Nanobody variants against a Cupriavidus response regulator receiver domain

The starting design is a nanobody modelled against a response regulator receiver domain-containing protein from Cupriavidus.

Target sequence: MPSTAAQPLTTPTTTPASASSPAAGWPRIVVADDHPFCLMALEQELRAAIDCEIVSCEHGHAAWAALRARPAAMLLTDLDLPGMDGLTLARSIRNLEQRDDTPRLPIVAVTATAAGEKAQACLTAGIDVVLQKPVTAAMLGGVLGELL

Starting nanobody: QVQLVESGGGLVQAGGSLRLSCAASGLTFSINTMAWFRRAPGKEREFVAAIEWSDGSTYYADSVKGRFTISRDHAKNTVSLQMNSLRPEDTAVYYCAATRMFLGIAGSRERLYDYWGQGTRVTVSA

Computed backbone of the complex, before any changes:
């Protein structure tokens, strides 16, 4: 078969939340939260912590599509997303990983409400860590260092 | 803001039992997971056991499962580690740790813990 010099990928309209989109090789982190200020805060903390490609999503279906389109190194998700909520998103990811025998994606829930029963439901659904808002630099540093 | 103090370490013969205790003080209302880690001479610190504070769910390293039991006492703000059928390889400094995060099997990851005790030494003689 002849080698085709670079078939150009159709450039997706991926608008990163930041002007400094990373080059190939940086870990890709998908962030899902329907509150713009929460997304902005997480993006700022992530950029302060590591060099990464951030894909910011305001809806669960957008996060799901982003995870299906390209491999991600981590998902940070709010639970109360419009459409596909964070628990459903996590379950869908775990089901797909088992079906396709692919590596486990680190999934971190970030929630304003951290009742123990809801946190246990998250962990049972396959979420690795539940963070109660506000997310501190220390919490995020620990999560990135251990799960990324 | 949170202080953790371990106690109950000592010298014990193989096959014996020992109970460690960890008292938490300060601003403890936000602690959601507590754990025990240990560091044997010449080795990296390793996970032993964790407990979710609110519902008592427990997680254990494979090497201690069935021999060690982690438990909590809400009234005393303490976590305990009952260690039975001790072996010489259980010789280590045992550390108590705590975090605001809710952790499942990720509770084995030491960088997720914000607060650490000074440790208590356990020596298991052959």
């Amino acid at each position: 078969m002849p080698s085709t010099a670079a078939q150009p990928l159709t450039t997706p309209t991926t608008t990163p939340a930041s002007a400094s989109s990373p080059a190939a090789g940086w870990p890709r982190i998908v962030v899902a939260d329907d509150h713009p200020f929460c997304l902005m805060a997480l993006e700022q903390e992530l950029r302060a912590a590591i060099d990464c490609e951030i894909v910011s999503c305001e809806h669960g279906h957008a996060a799901w599509a982003a995870l299906r389109a390209r491999p991600a190194a981590m998902l940070l998700t709010d639970l109360d997303l419009p459409g596909m909520d964070g628990l459903t998103l996590a379950r869908s990811i775990r089901n797909l990983e088992q079906r396709d025998d692919t590596p486990r994606l680190p999934i971190v829930a970030v929630t304003a409400t951290a009742a123990g029963e809801k946190a246990q439901a998250c962990l049972t659904a396959g979420i690795d860590v539940v963070l109660q808002k506000p997310v501190t630099a220390a919490m995020l540093g620990g999560v990135l260092g251990e799960l990324l | 803001q949170v202080q953790l103090v371990e106690s109950g370490g000592g010298l014990v013969q193989a096959g014996g039992s020992l109970r460690l205790s960890c008292a938490a003080s300060g601003l403890t209302f936000s602690i959601n997971t507590m754990a025990w880690f240990r560091r044997a001479p010449g080795k990296e610190r390793e996970f032993v056991a964790a407990i979710e504070w609110s519902d008592g769910s427990t997680y254990y390293a494979d090497s201690v499962k069935g021999r060690f039991t982690i438990s909590r006492d809400h009234a005393k703000n303490t976590v305990s580690l009952q260690m039975n059928s001790l072996r010489p390889e259980d010789t280590a400094v045992y550390y108590c740790a705590a975090t605001r995060m809710f952790l499942g099997i990720a509770g084995s990851r030491e960088r997720l813990y914000d607060y650490w005790g000074q440790g208590t030494r356990v020596t298991v003689s052959a």

All structures and binding effects here are computed rather than measured. Numbering runs sequentially along each chain, without an antibody scheme; residues named up to 112 are the nanobody's, and those from 114 onward are the target's.

The nanobody sits mainly on CDR3. M101, F102 and L103 cover the target strand V129 to L131, while R100, R109, R111 and L112 lie along the helix spanning M139 to L147. From CDR2, D55 reaches Q120 on another helix.

1. R111->F replaces a CDR3 arginine that rests on target G145 and E146 and makes a backbone hydrogen bond to E146. The calculation strongly disfavors this variant relative to the start, which remains the current lead. No reliable binding pose emerges, so a poor match between the aromatic ring and this acidic helix end is only a guess.

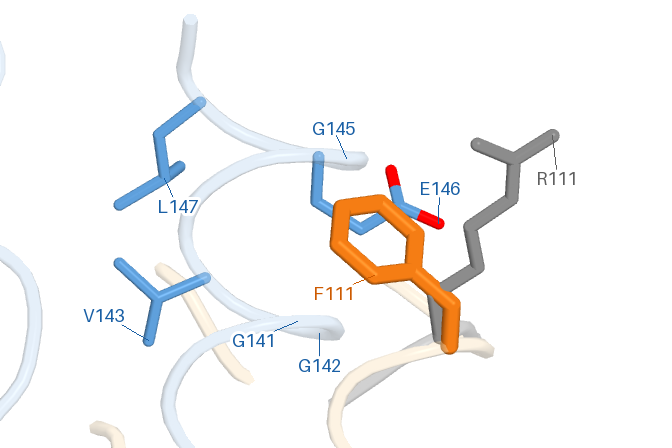
R111->F overlaid on the earlier pose near target G145 and E146, with the old side chain gray, the new one orange and target residues blue. The close-ups each come from a single predicted structure, whose polar contacts are dashed; only those that persist from model to model count as bonds in the text.

2. D55->V changes the CDR2 aspartate lying against target Q120. The variant is expected to be a much stronger binder and becomes the current lead. Valine settles against G116 and E117 instead. It probably helps by covering the surface that glycine leaves open and by removing a negative charge near E117.

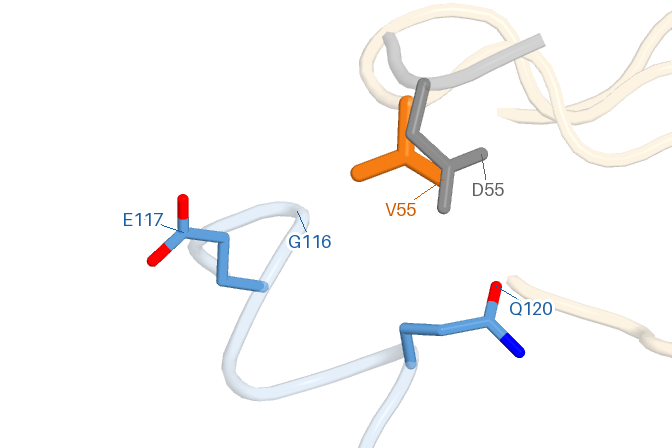
D55->V beside target G116, E117 and Q120.

3. A106->M and R109->N come together in CDR3. A106 only grazes target D128 and V129, while R109 lies against E146 and hydrogen-bonds to its backbone. The pair is heavily disfavored by the calculation. M106 reaches V129 and L147, but N109 touches E146 without the hydrogen bond, and the bonds from S57 to Q120 and R111 to E146 also disappear. This variant alone cannot apportion the loss.

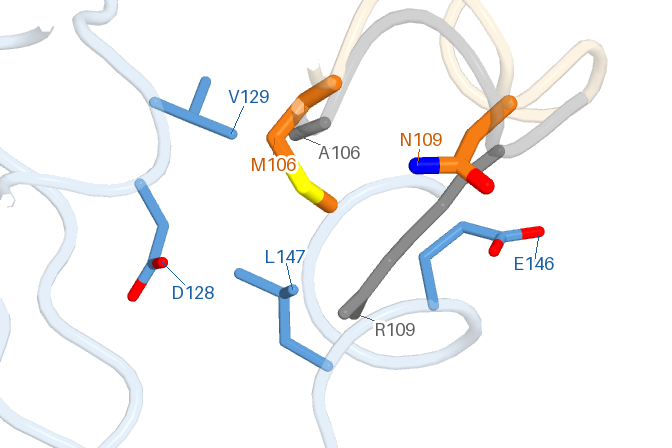
A106->M and R109->N with target D128, V129, E146 and L147.

4. F102->P is paired with R109->W. F102 nestles among target A114, A119 and V130 and forms a backbone-to-backbone hydrogen bond with V130; R109 engages E146. A far weaker binder is expected. The model finds no dependable placement for it. Proline lacks an amide hydrogen and could disrupt pairing with the strand, though the bulky tryptophan may also contribute.

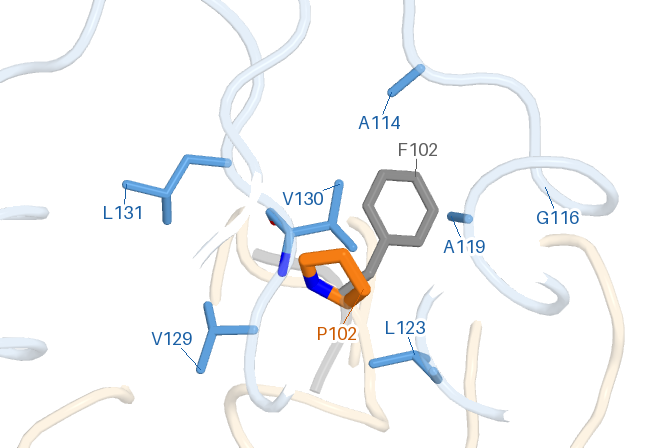
F102->P superimposed on the earlier pose, near target A114, A119 and V130.

5. F102->M exchanges the ring that contacts target A114, A119 and V130 for a flexible chain. The calculation disfavors it by a wide margin. Methionine keeps A119, V130 and the backbone pairing but trades A114 for L123. Elsewhere, V55 gains Q120 and R111 loses its hydrogen bond to E146. A flat ring seems to fill this site better than a merely hydrophobic chain.

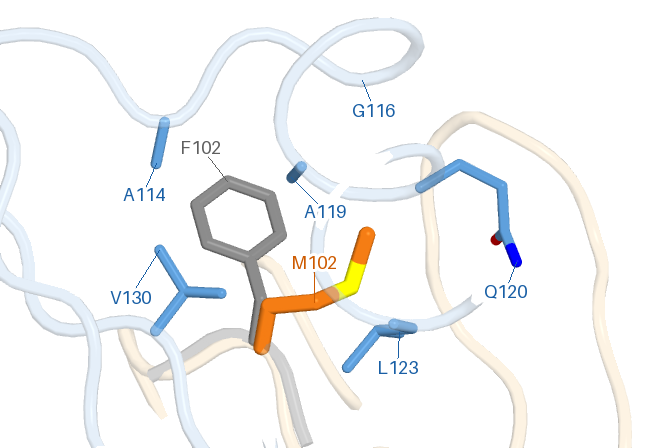
F102->M among target A114, A119, L123 and V130.

6. L103->G removes the CDR3 side chain covering target V129. This variant is expected to bind much more weakly. Glycine only brushes D128 and V129, and S57, R109 and R111 all lose hydrogen bonds to the target. New contacts from I105 to L147 and R111 to G142 do not compensate. Lost hydrophobic cover and a looser loop are plausible causes.

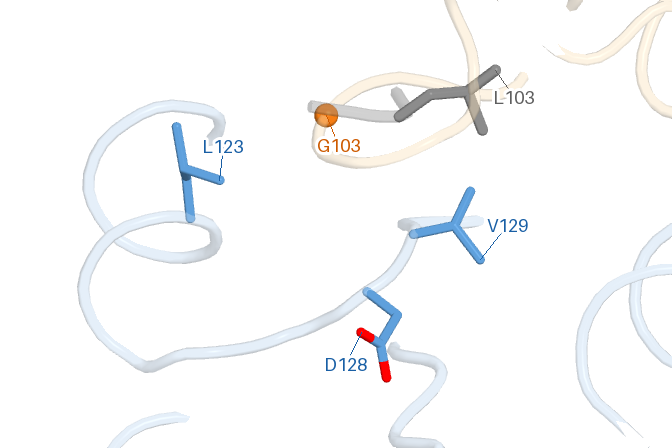
L103->G near target L123, D128 and V129.

7. G104->A adds a methyl group to a CDR3 residue in marginal contact with target L123. It is strongly disfavored by the calculation. Alanine meets L123 and gains a backbone hydrogen bond with D128, while R100 leaves M139. These contacts do not explain so large a loss; the loop may need a conformation that glycine adopts more easily.

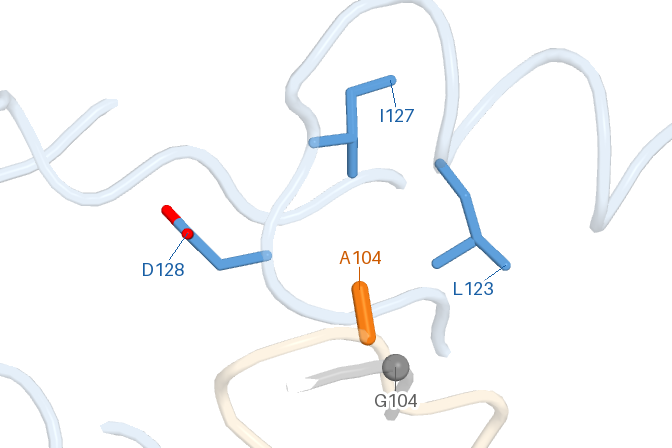
G104->A beside target L123, I127 and D128.

8. Y59->R in CDR2 accompanies F102->Y. Y59 skims target Q120, and F102 occupies the site formed by A114, A119 and V130. The result is expected to be a much weaker binder. R59 makes no lasting target contact, whereas Y102 keeps the ring's contacts and adds a hydrogen bond to the A114 backbone. The contacts offer no clear reason for the drop.

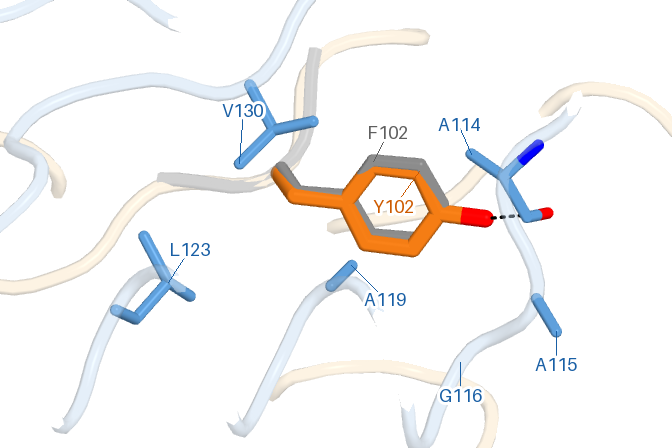
F102->Y with target A114, A119 and V130.

9. R111->M puts an uncharged chain in place of the arginine that touches target E146 and makes a backbone hydrogen bond to it. The calculation sharply disfavors the change. Both interactions survive with methionine, which suggests that arginine's positive charge matters near the acidic E146. That would also fit the phenylalanine result at this position.

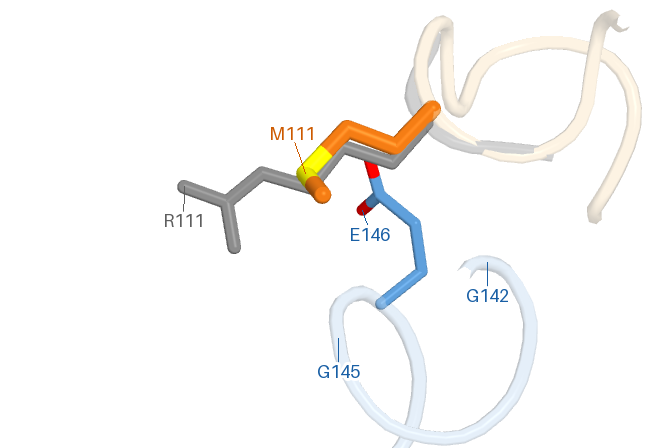
R111->M next to target G142, G145 and E146.

10. N32->H alters a CDR1 residue that just reaches target Q132. Predicted binding is essentially unchanged, and the current lead keeps N32. Histidine forms a hydrogen bond to Q132, but at the rim of the interface such a bond may do little more than replace one with water.

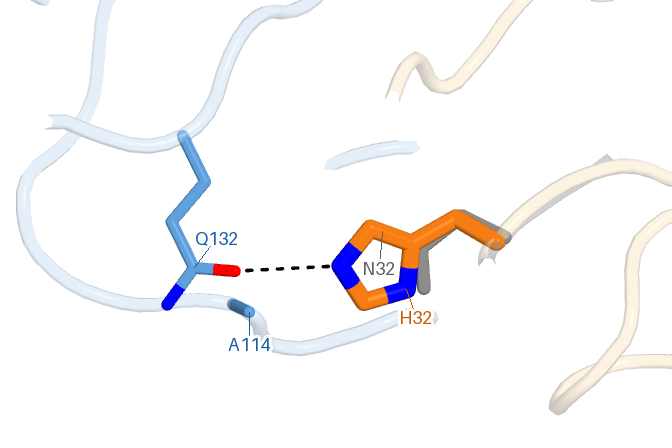
N32->H near target A114 and Q132.

11. F102->Y, now alone, adds a hydroxyl to the ring lying on target A114, A119 and V130. The calculation has no real preference, so F102 stays. Tyrosine retains A119, V130 and the backbone pairing, although its A114 contact and that of R100 with M139 drop out. Either ring appears acceptable, which points to Y59->R as the likely liability in variant 8.

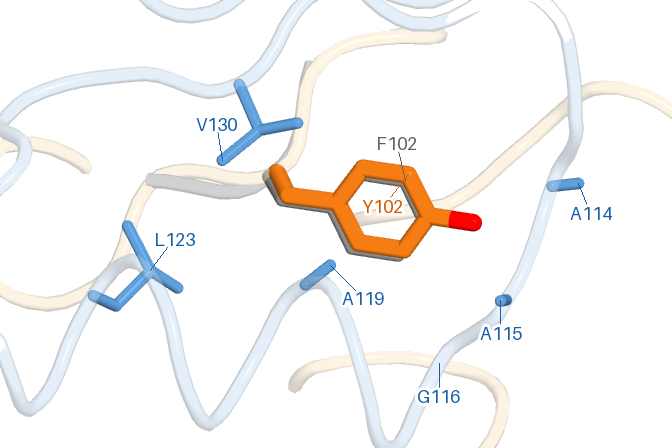
F102->Y alone, among target A114, A119, L123 and V130.

12. R100->S and M101->P alter neighboring CDR3 residues. R100 leans on target M139, and M101 spans V129, L131, M139 and V143. Much weaker binding is expected. No trustworthy pose is obtained. Losing the side chain that bridges strand and helix, with proline constraining the backbone, could explain this, but the two substitutions are not separated.

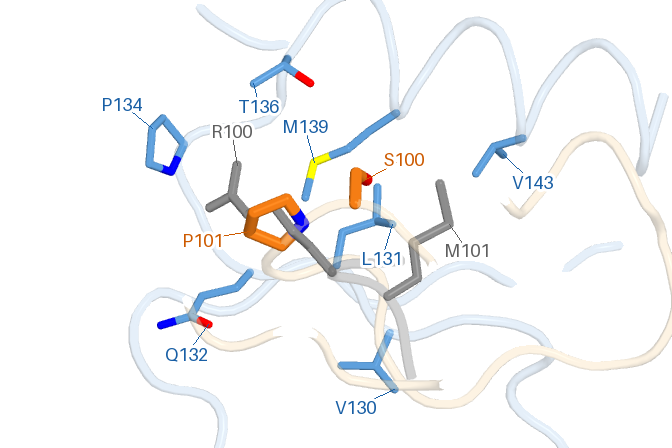
R100->S and M101->P placed on the earlier pose, near target L131, M139 and V143.

13. E52->L in CDR2 is combined with I105->P in CDR3. E52 lightly touches target Q120 and L123, and I105 has no consistent target contact. The calculation favors this variant, and both substitutions enter the current lead. L52 now rests on L123, a sensible hydrophobic pairing, while P105 still makes no stable contact. Proline may stiffen the loop, so either change could supply the gain.

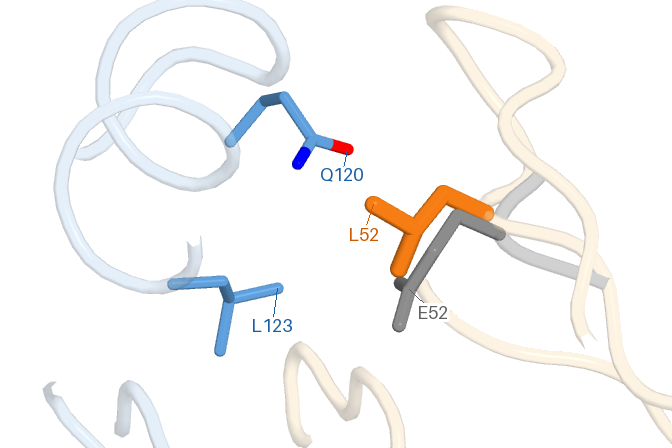
E52->L beside target Q120 and L123.

14. M101->L shortens and branches the side chain that joins target V129 and L131 to M139 and V143. Compared with the new lead, it is expected to be a far weaker binder. Leucine holds only the strand residues; L112 also loses G142, and R111 its hydrogen bond to E146. Methionine's reach to the helix is probably what is missing.

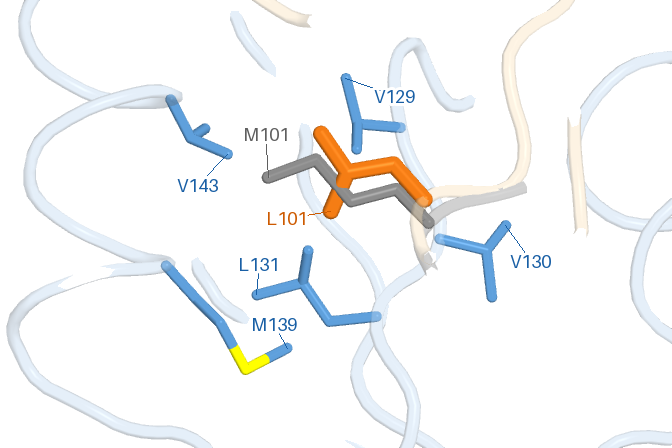
M101->L between target V129, L131, M139 and V143.

15. M101->I places a branch closer to the backbone at the same site, where methionine touches both strand and helix. It is disfavored by the calculation. Isoleucine contacts only target L131, R100 comes away from M139, and R111 loses its bond to E146. Again, a shorter branched chain appears unable to span the groove.

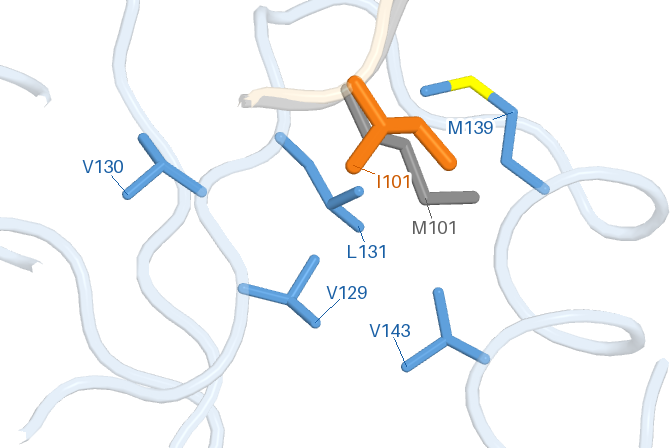
M101->I with target V129, L131, M139 and V143.

16. A106->M, on its own, lengthens the alanine that grazes target D128 and V129. The variant is expected to be a stronger binder and becomes the current lead. Methionine lies across D128, V129 and L147, and the added burial apparently outweighs the loss of the R109 and R111 hydrogen bonds to E146. This implicates R109->N in variant 3, although the background there differs.

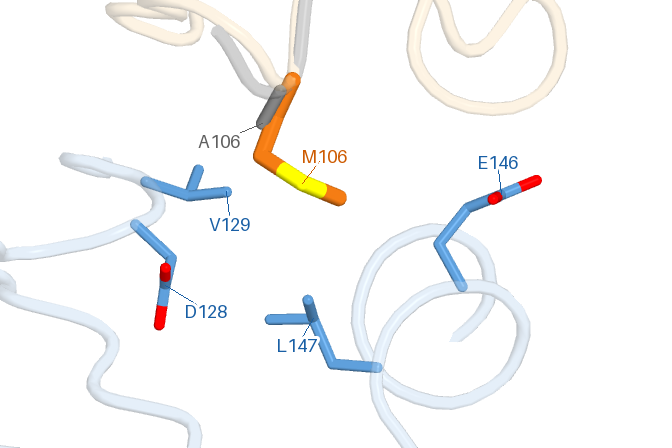
A106->M near target D128, V129, E146 and L147.

17. M101->L and F102->Y together change the methionine bridging target V129, L131, M139 and V143 and the ring on A114, A119 and V130. The calculation disfavors the combination. Y102 preserves the ring's contacts and R111 gains a salt bridge with E146, but L101 misses M139 and L52 leaves L123. Given the single substitutions, leucine is the likelier cause.

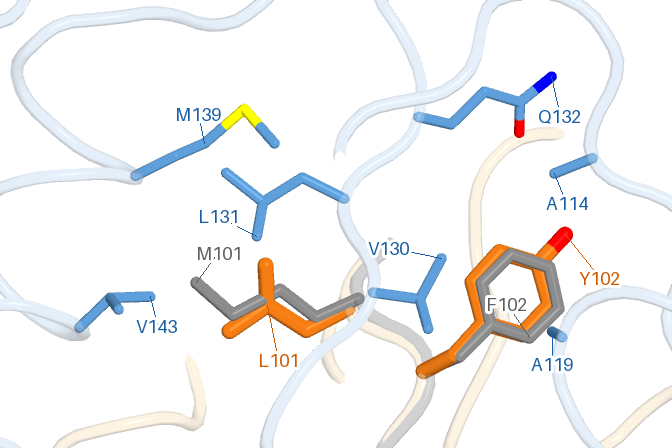
M101->L and F102->Y among target A114, A119, V130, L131, M139 and V143.

The best design overall is variant 16, carrying D55->V, E52->L, I105->P and A106->M. It is expected to be a much stronger binder than the start, and its interface is modelled with confidence.

Final nanobody: QVQLVESGGGLVQAGGSLRLSCAASGLTFSINTMAWFRRAPGKEREFVAAILWSVGSTYYADSVKGRFTISRDHAKNTVSLQMNSLRPEDTAVYYCAATRMFLGPMGSRERLYDYWGQGTRVTVSA

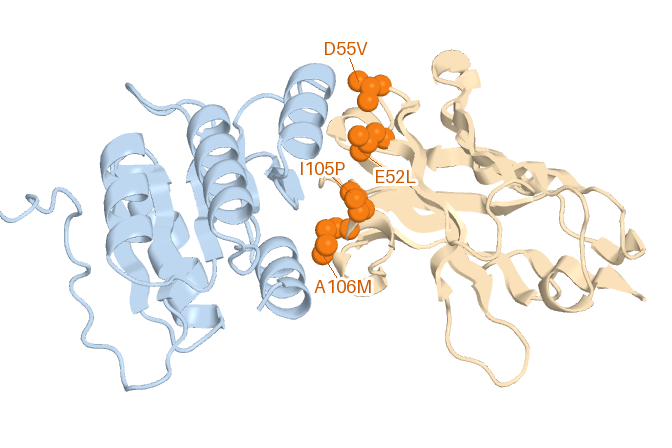
The final complex, with the target pale blue, the nanobody pale orange and side chains that differ from the start as orange spheres.

For this target, the predictions favor a hydrophobic CDR3 core over the V129 to L131 strand: a long, unbranched methionine at 101, an aromatic ring at 102 with its backbone paired to V130, leucine at 103 and glycine at 104. Methionine at 106 extends that core to L147. Along the adjoining helix, L112 covers G142 and V143, and arginines at 111 and probably 109 suit the acidic E146.

In CDR2 they favor valine over aspartate at 55, and leucine at 52 when accompanied by proline at CDR3 position 105. N32 and S57 supply peripheral hydrogen bonds to Q132 and Q120. The predictions argue against branched residues at 101, nonaromatic residues at 102, trimming 103, enlarging 104, neutralizing 111 and, probably, arginine at 59. An extra hydrogen bond alone is a poor guide to predicted improvement.